# Substitutions in a minibinder against an Mrr domain protein

The target is a bacterial restriction endonuclease type IV Mrr domain-containing protein.

Target sequence: MPWFDIIELLNRDPAVAHQIHARKWEEIIAGAYERAGFDEVTLTPRSGDLGRDVIAVKRGLGIVRVIDQVKAYGPGHLVTADDVRALLGVLQGDKASKGFLTTTSDFAPKLCDDILLKPFMPAQLELINGKALLARLRELAKKA

Starting minibinder: DLKDYDPDDKKDRKELDKLATKKYKSLSKEKQKEAEKITKDMVRNAKSPESMQEVLFEIQKVIVEMN

Modelled complex:
């Protein structure tokens, strides 16, 4: 199923987002980076990837390296501060230019007010919840 | 004129990419470091994977106009 057809399905029934496997979400997000003009977009293997689900590299302007970690959680399963801290560690070790943590669900309350996480957001790490993900995919589909 | 380039036009995006890459390679090492810093700062301002197309487009415009 082409990912544009998936977006139309999600517009009719957002609950379908939780029936789509995590690897498919990774493919959809990788496609967004390819359309943005990144030179190399890699979907890492399910194991041994050290939490770097999508890696996008742009060359010729210096090197821009973006990591997008995908948390395809079910309804009510919130991304925690521990999940975010783990990704921050990955971003520092990988020397990524910027990271995104993208989830089909939502983030725990007060996560953005966490004094240990706040200094890294939004510049180094951006958090994308399910509503924002769907809205942004709709925008991408319009440009197709 | 760079303001005539349409960020939603694939042909314009590819042309601007070529111009920016050529310009970047022609810059002094000092100016390349400046361009890399600008690029890093603008990428950090990106709000989503989807907005990255526009961010890269704007970075390329900045680099093409560097002295």
């Amino acid at each position: 199923m082409p990912w544009f057809d998936i977006i139309e399905l999600l517009n009719r029934d957002p609950a379908v987002a939780h029936q789509i496997h995590a690897r498919k979400w990774e493919e959809i997000i990788a496609g967004a980076y390819e359309r943005a003009g990144f030179d190399e977009v890699t979907l890492t293997p399910r194991s041994g990837d050290l939490g770097r689900d999508v890696i996008a590299v742009k060359r010729g302007l210096g090197i821009v390296r973006v990591i997008d970690q995908v948390k395809a959680y079910g309804p009510g399963h919130l991304v925690t501060a521990d999940d975010v801290r783990a990704l921050l560690g990955v971003l520092q070790g990988d020397k990524a230019s910027k990271g995104f943590l993208t989830t089909t669900s939502d983030f725990a309350p007060k996560l953005c007010d966490d004094i240990l996480l706040k200094p890294f957001m939004p510049a180094q790490l951006e958090l994308i919840n399910g509503k924002a993900l769907l809205a942004r995919l709709r925008e991408l589909a319009k440009k197709a | 004129d760079l303001k005539d380039y349409d960020p939603d036009d694939k042909k314009d995006r590819k042309e601007l990419d070529k111009l920016a890459t050529k310009k970047y390679k022609s810059l002094s090492k000092e100016k390349q470091k400046e361009a890399e810093k600008i690029t890093k700062d603008m990428v950090r301002n990106a709000k989503s994977p989807e907005s990255m197309q526009e961010v890269l487009f704007e970075i390329q415009k900045v680099i093409v106009e560097m002295n």

All structures and changes in binding described here are predicted, not measured.

## Trial 1

Is predicted binding diminished in the L56->T variant?

Result: Yes, greatly. In the binder's third helix, L56 lies against target F38 and K58, whereas the threonine variant has no reliable pose. A shorter, more polar side chain probably covers this hydrophobic patch poorly. The starting design remains the parent, the best design so far, which changes only when a variant beats it.

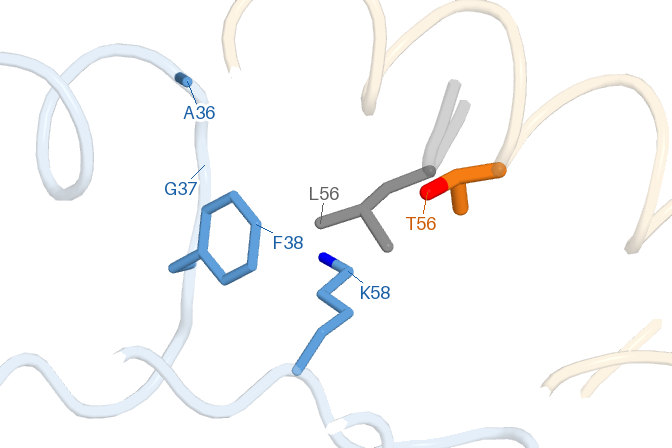
L56->T with target A36, G37, F38 and K58; close-ups show the old side chain in gray, the new in orange and the target in blue. The close-ups each come from a single predicted structure, whose polar contacts are dashed; the text follows the consensus of the predictions, so the two can differ.

## Trial 2

Is T39->M predicted to be beneficial, detrimental or neutral?

Result: Detrimental. T39, in the binder's second helix, only grazes target L61 and V64. Methionine offers more hydrophobic surface, but the complex becomes too uncertain to show where it goes.

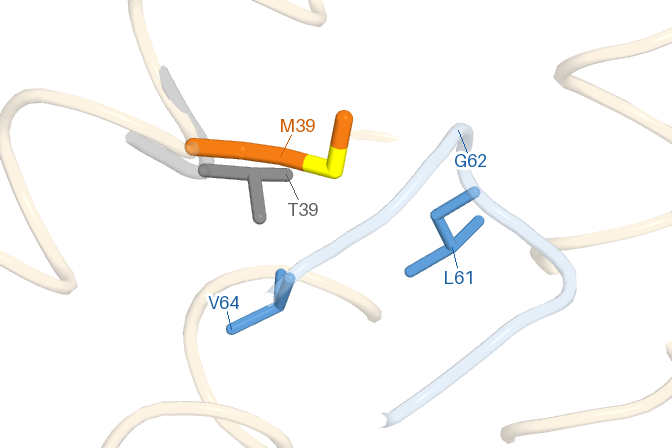
T39->M with target L61, G62 and V64.

## Trial 3

How does T39->S stack up against the parent on predicted binding?

Result: Behind it. Serine keeps the hydroxyl and drops a methyl group near target L61 and V64, and again no dependable pose emerges. Both a larger and a smaller residue lose, so size alone is no explanation.

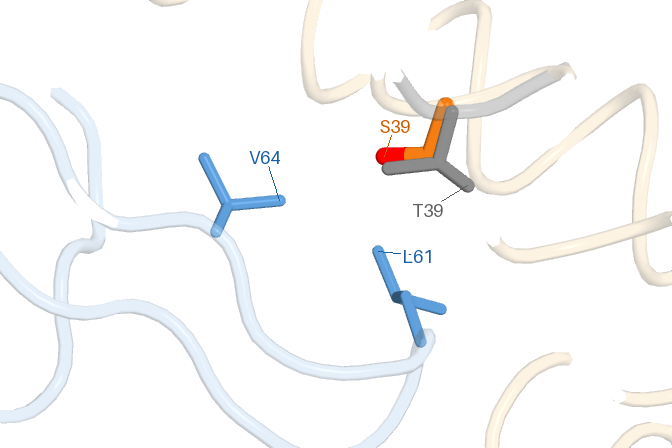
T39->S, laid onto the earlier design's pose, with target L61 and V64.

## Trial 4

Would A20->L be a predicted step backward?

Result: Yes, modelled binding worsens. A20, in the binder's first helix, brushes target G60 and L61. The leucine variant cannot be placed with confidence, perhaps because there is little room beside this target loop.

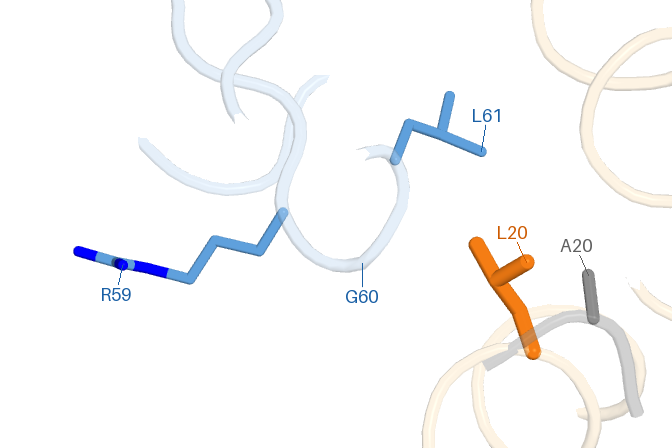
A20->L with target R59, G60 and L61.

## Trial 5

Is T39->S/Q53->R expected to make the binder stickier?

Result: Yes, far stickier, and it becomes the parent. Binder S39 now rests on target L61 and hydrogen-bonds to its backbone. In the third helix, R53 keeps glutamine's contact with target A36 and adds a hydrogen bond to the backbone of target R35. Binder R44 also bonds to the target's S97 backbone, and binder I59 meets L61.

Since serine alone loses, arginine makes the difference in this pair, plausibly because its long side chain can reach a backbone carbonyl. Whether it needs the serine is untested.

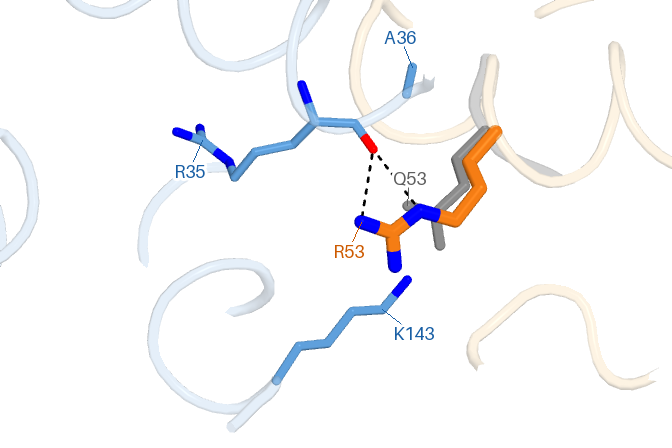
Q53->R with target R35, A36 and K143.

## Trial 6

Is predicted binding diminished in the E50->K/I59->F variant?

Result: Yes, sharply. In the parent, binder loop residue E50 has no lasting target contact, while I59, in the third helix, sits against target L61. The variant lacks a trustworthy pose, and the charge reversal, the bulky ring or both could be responsible.

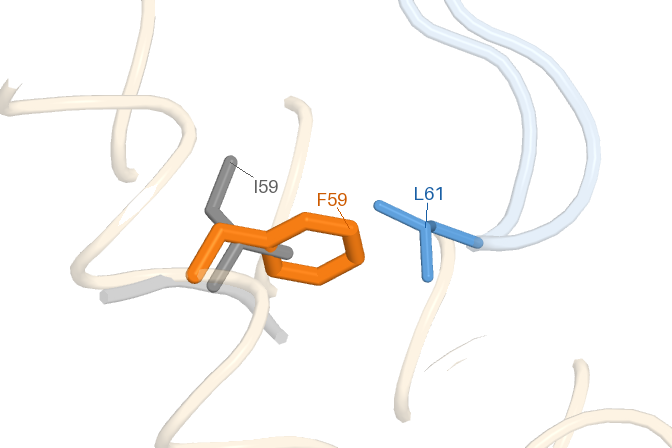
I59->F with target L61.

## Trial 7

Is R13->F predicted to be beneficial, detrimental or neutral?

Result: Detrimental. R13, in the binder's first helix, makes no consistent target contact, while phenylalanine reaches target G37. Binder T21 gains target G60, but binder S39 stops packing against target L61. Glycine offers a ring little to bury against, which may be why the added contact does not pay.

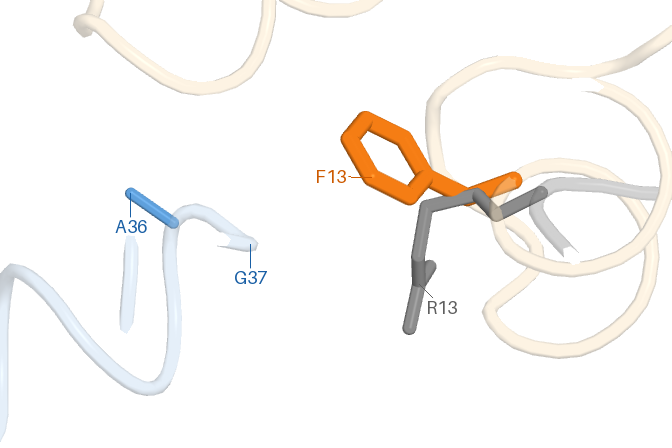
R13->F with target A36 and G37.

## Trial 8

How does A20->M stack up against the parent on predicted binding?

Result: Behind it. Methionine presses against target G60 and L61, which alanine only skims. However, binder Q60 loses L61, and binder D8 loses its salt bridge to target K143. As with leucine, extra bulk here may disturb the fit.

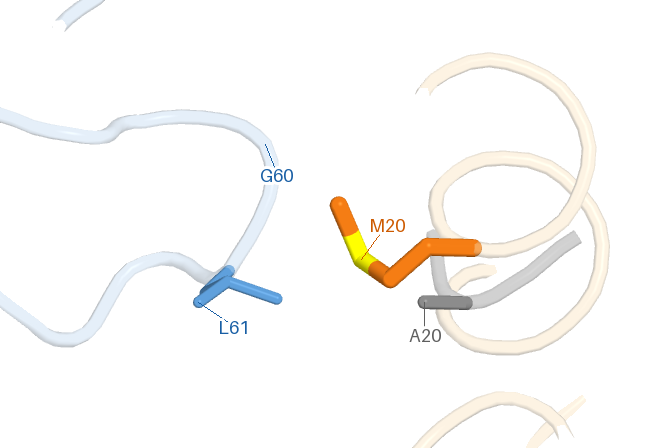
A20->M with target G60 and L61.

## Trial 9

Would K47->P/R53->E be a predicted step backward?

Result: Yes, a large one. Binder loop residue K47 has no stable contact, and proline only grazes target E126. E53 still meets target A36 and forms a salt bridge with target K143, while binder D8 loses its own bridge to that lysine. Glutamate cannot donate arginine's hydrogen bond to the target's R35 backbone. That is a plausible cost, but the proline may contribute too.

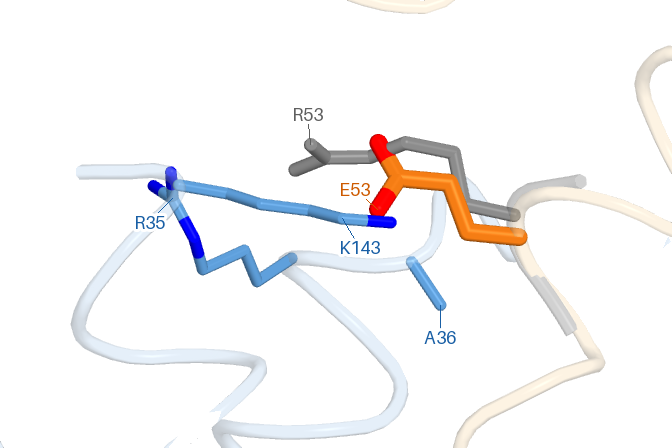
R53->E with target R35, A36 and K143.

## Trial 10

Is E54->K expected to make the binder stickier?

Result: Yes, and it becomes the parent. In the binder's third helix, E54 is only marginally in contact with target K143, whereas lysine forms a salt bridge with target E139. This pairing apparently outweighs the loss of binder D8's bridge to K143 and of binder S39's packing on target L61.

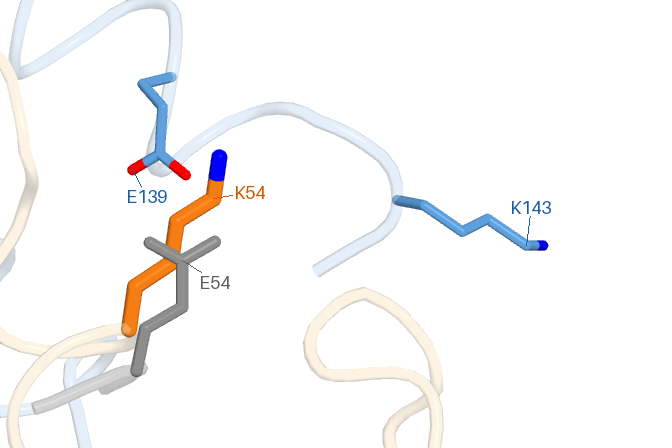
E54->K with target E139 and K143.

## Trial 11

Is predicted binding diminished in the I59->M variant?

Result: Yes, greatly. Isoleucine lies against target L61, but methionine contacts target V64 instead, and binder S51 picks up target E139. Being hydrophobic is apparently not enough here: the compact, branched shape may be what fits L61.

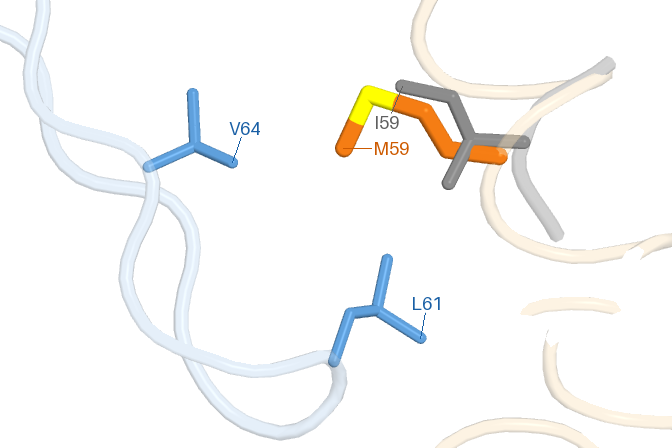
I59->M with target L61 and V64.

## Trial 12

Is Y24->G predicted to be beneficial, detrimental or neutral?

Result: Strongly detrimental. From the binder's first helix, Y24 covers target G60, L61 and G62, while glycine scarcely reaches L61. Binder S39 loses its hydrogen bond to L61, binder I59 and Q60 leave that residue, and binder R53 comes close to the like charge of target R35. New contacts from binder Q32 and S39 do not compensate. The ring probably anchors the whole arrangement around this loop, and glycine may also loosen the helix.

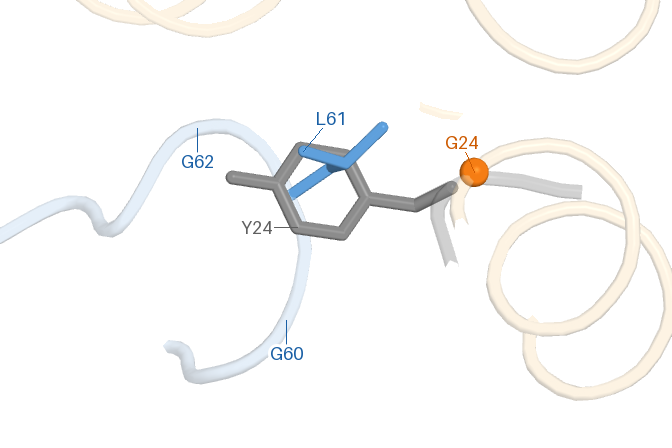
Y24->G with target G60, L61 and G62.

## Trial 13

How does K40->L/A46->P stack up against the parent on predicted binding?

Result: Ahead of it, so both substitutions are carried forward. In the binder's second helix, L40 settles against target S97, which lysine only brushes, and binder S39 regains its packing on target L61. In the following loop, P46 touches target K98 as lightly as alanine does. Leucine may improve the fit and proline may stiffen the loop, but neither is tested alone.

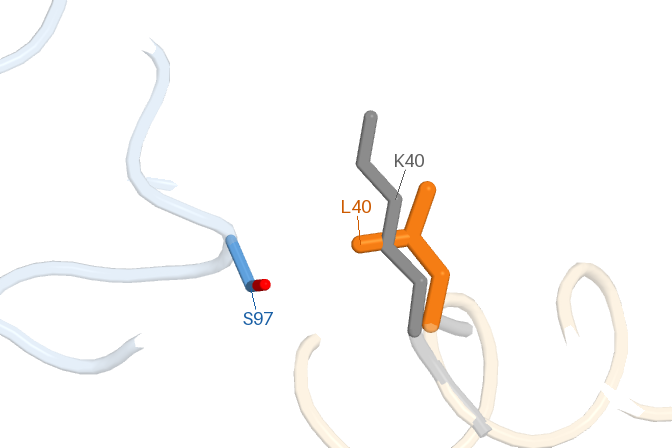
K40->L with target S97.

## Trial 14

Would D9->N/E30->K be a predicted step backward?

Result: No, more like standing still, and the parent stays. Binder loop residue D9 rests on target A144, which asparagine only grazes. Position 30, in the binder's second helix, has no regular target contact with either charge. Both sites seem peripheral.

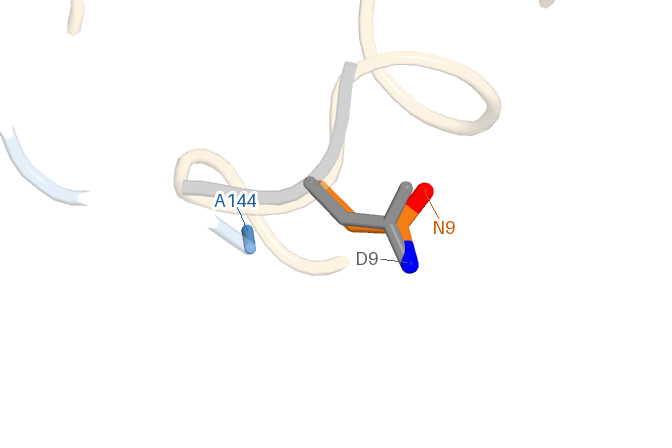
D9->N with target A144.

## Trial 15

Is R13->F expected to make the current parent stickier?

Result: No, less sticky. Phenylalanine again reaches target G37, where arginine has no firm contact, and binder S39 again loses its packing on target L61. Hydrogen bonds from binder S51 to target E139 and from binder R53 to the target's L140 backbone also vanish. The ring may shift the binder away from better contacts.

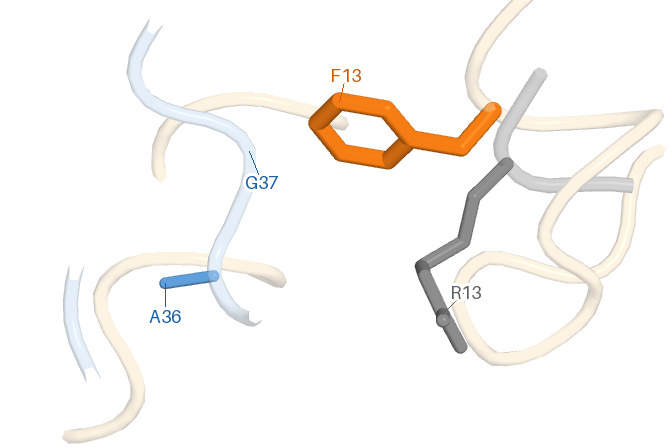
R13->F with target A36 and G37.

## Trial 16

Is predicted binding diminished in the E30->K/S51->T variant?

Result: No, it is about the same, and the parent stays. Binder position 30 still makes no sustained contact. Binder loop residue S51 hydrogen-bonds to target E139 and lies against target L140, while threonine only skims these and target R136. Binder R44 gains target Q124. The serine's hydrogen bond therefore looks dispensable.

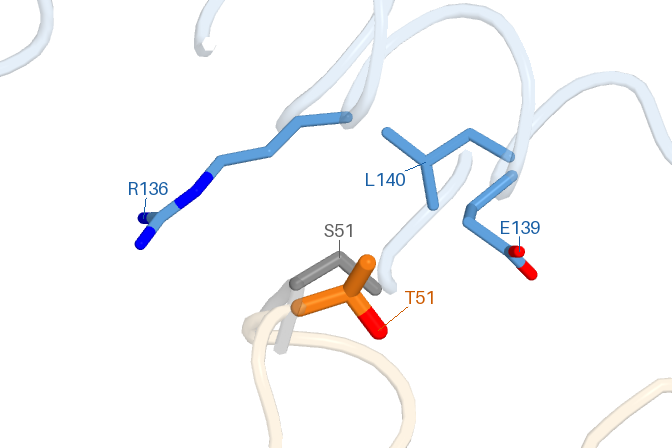
S51->T with target R136, E139 and L140.

## Trial 17

Is E50->K/L56->R predicted to be beneficial, detrimental or neutral?

Result: Strongly detrimental. In the parent, binder E50 grazes target R136 and E139, and binder L56 sits against target G37, F38 and K58. The variant has no reliable pose. Like threonine, arginine probably suits this hydrophobic site poorly, and it could repel K58. However, E50->K appears in two large losses and never alone, so it may share the blame.

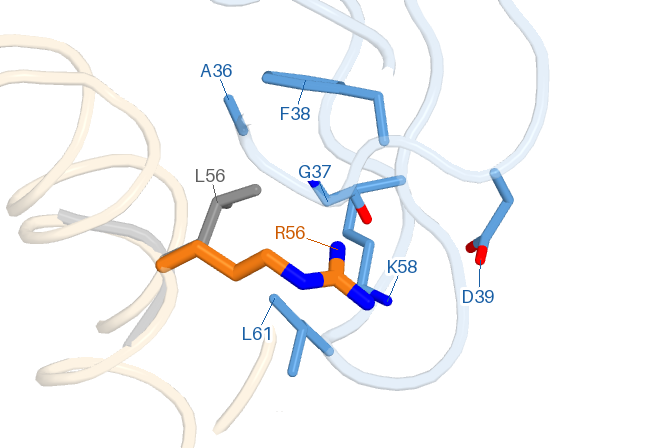
L56->R, laid onto the earlier design's pose, with target A36, G37, F38, D39, K58 and L61.

## Trial 18

How does E36->D stack up against the parent on predicted binding?

Result: Roughly level, so it is not kept. In the binder's second helix, both acids contact target G62, and aspartate adds a hydrogen bond to its backbone. The contacts do not explain why this brings no gain.

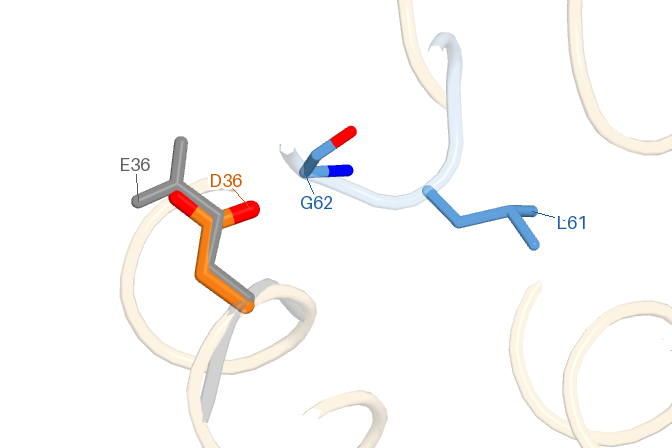
E36->D with target L61 and G62.

## Trial 19

Would D9->N be a predicted step backward?

Result: No, more like standing still, and the parent stays. Asparagine keeps aspartate's contact with target A144, and binder D8 joins it there. The charge at position 9 seems to matter little.

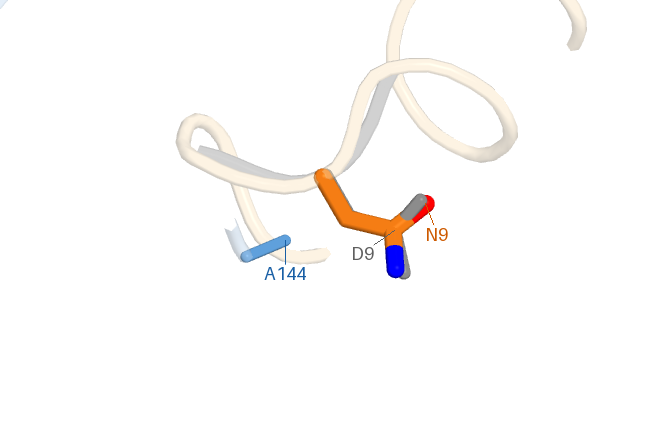
D9->N with target A144.

## What the predictions favor

The best design carries T39->S/K40->L/A46->P/Q53->R/E54->K. It is predicted to bind far better than the starting design, with a confidently modelled interface.

Final sequence: DLKDYDPDDKKDRKELDKLATKKYKSLSKEKQKEAEKISLDMVRNPKSPESMRKVLFEIQKVIVEMN

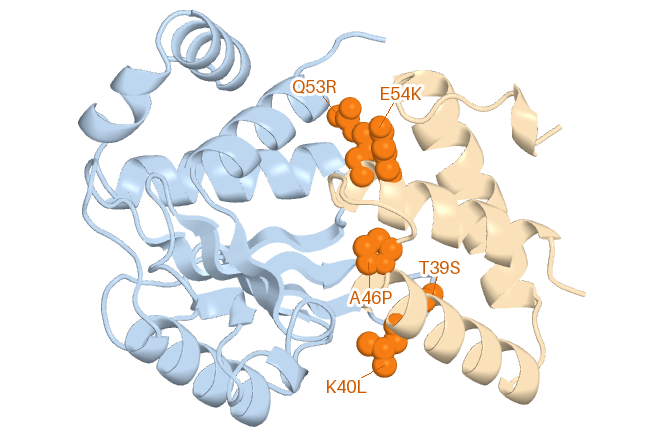
The final complex, with the target in pale blue, the binder in pale orange and side chains that differ from the start as orange spheres.

The predictions favor close packing around the target's G60 to G62 loop and F38. On the binder, that means an aromatic Y24 over the loop, a branched I59 against target L61, leucine at 56 against target F38, and a small residue at 20. Binder M52 on target F38 and F100, V43 on target V64, R44 at target S97, and D17 paired with target K58 also line the interface, though none is varied.

They also favor two positive side chains on the third helix: R53 to reach the target's backbone at R35 and L140, and K54 to pair with target E139. Binder S39 is supported only alongside R53, and L40 and P46 only as a pair. Binder positions 9, 30, 36 and 51 tolerate the changes tried.

The changes to avoid are a polar residue at binder position 56, removal of the ring at 24, methionine at 59, extra bulk at 20 and phenylalanine at 13. An added contact is no guarantee of better predicted binding, especially when contacts around target L61 are lost in exchange.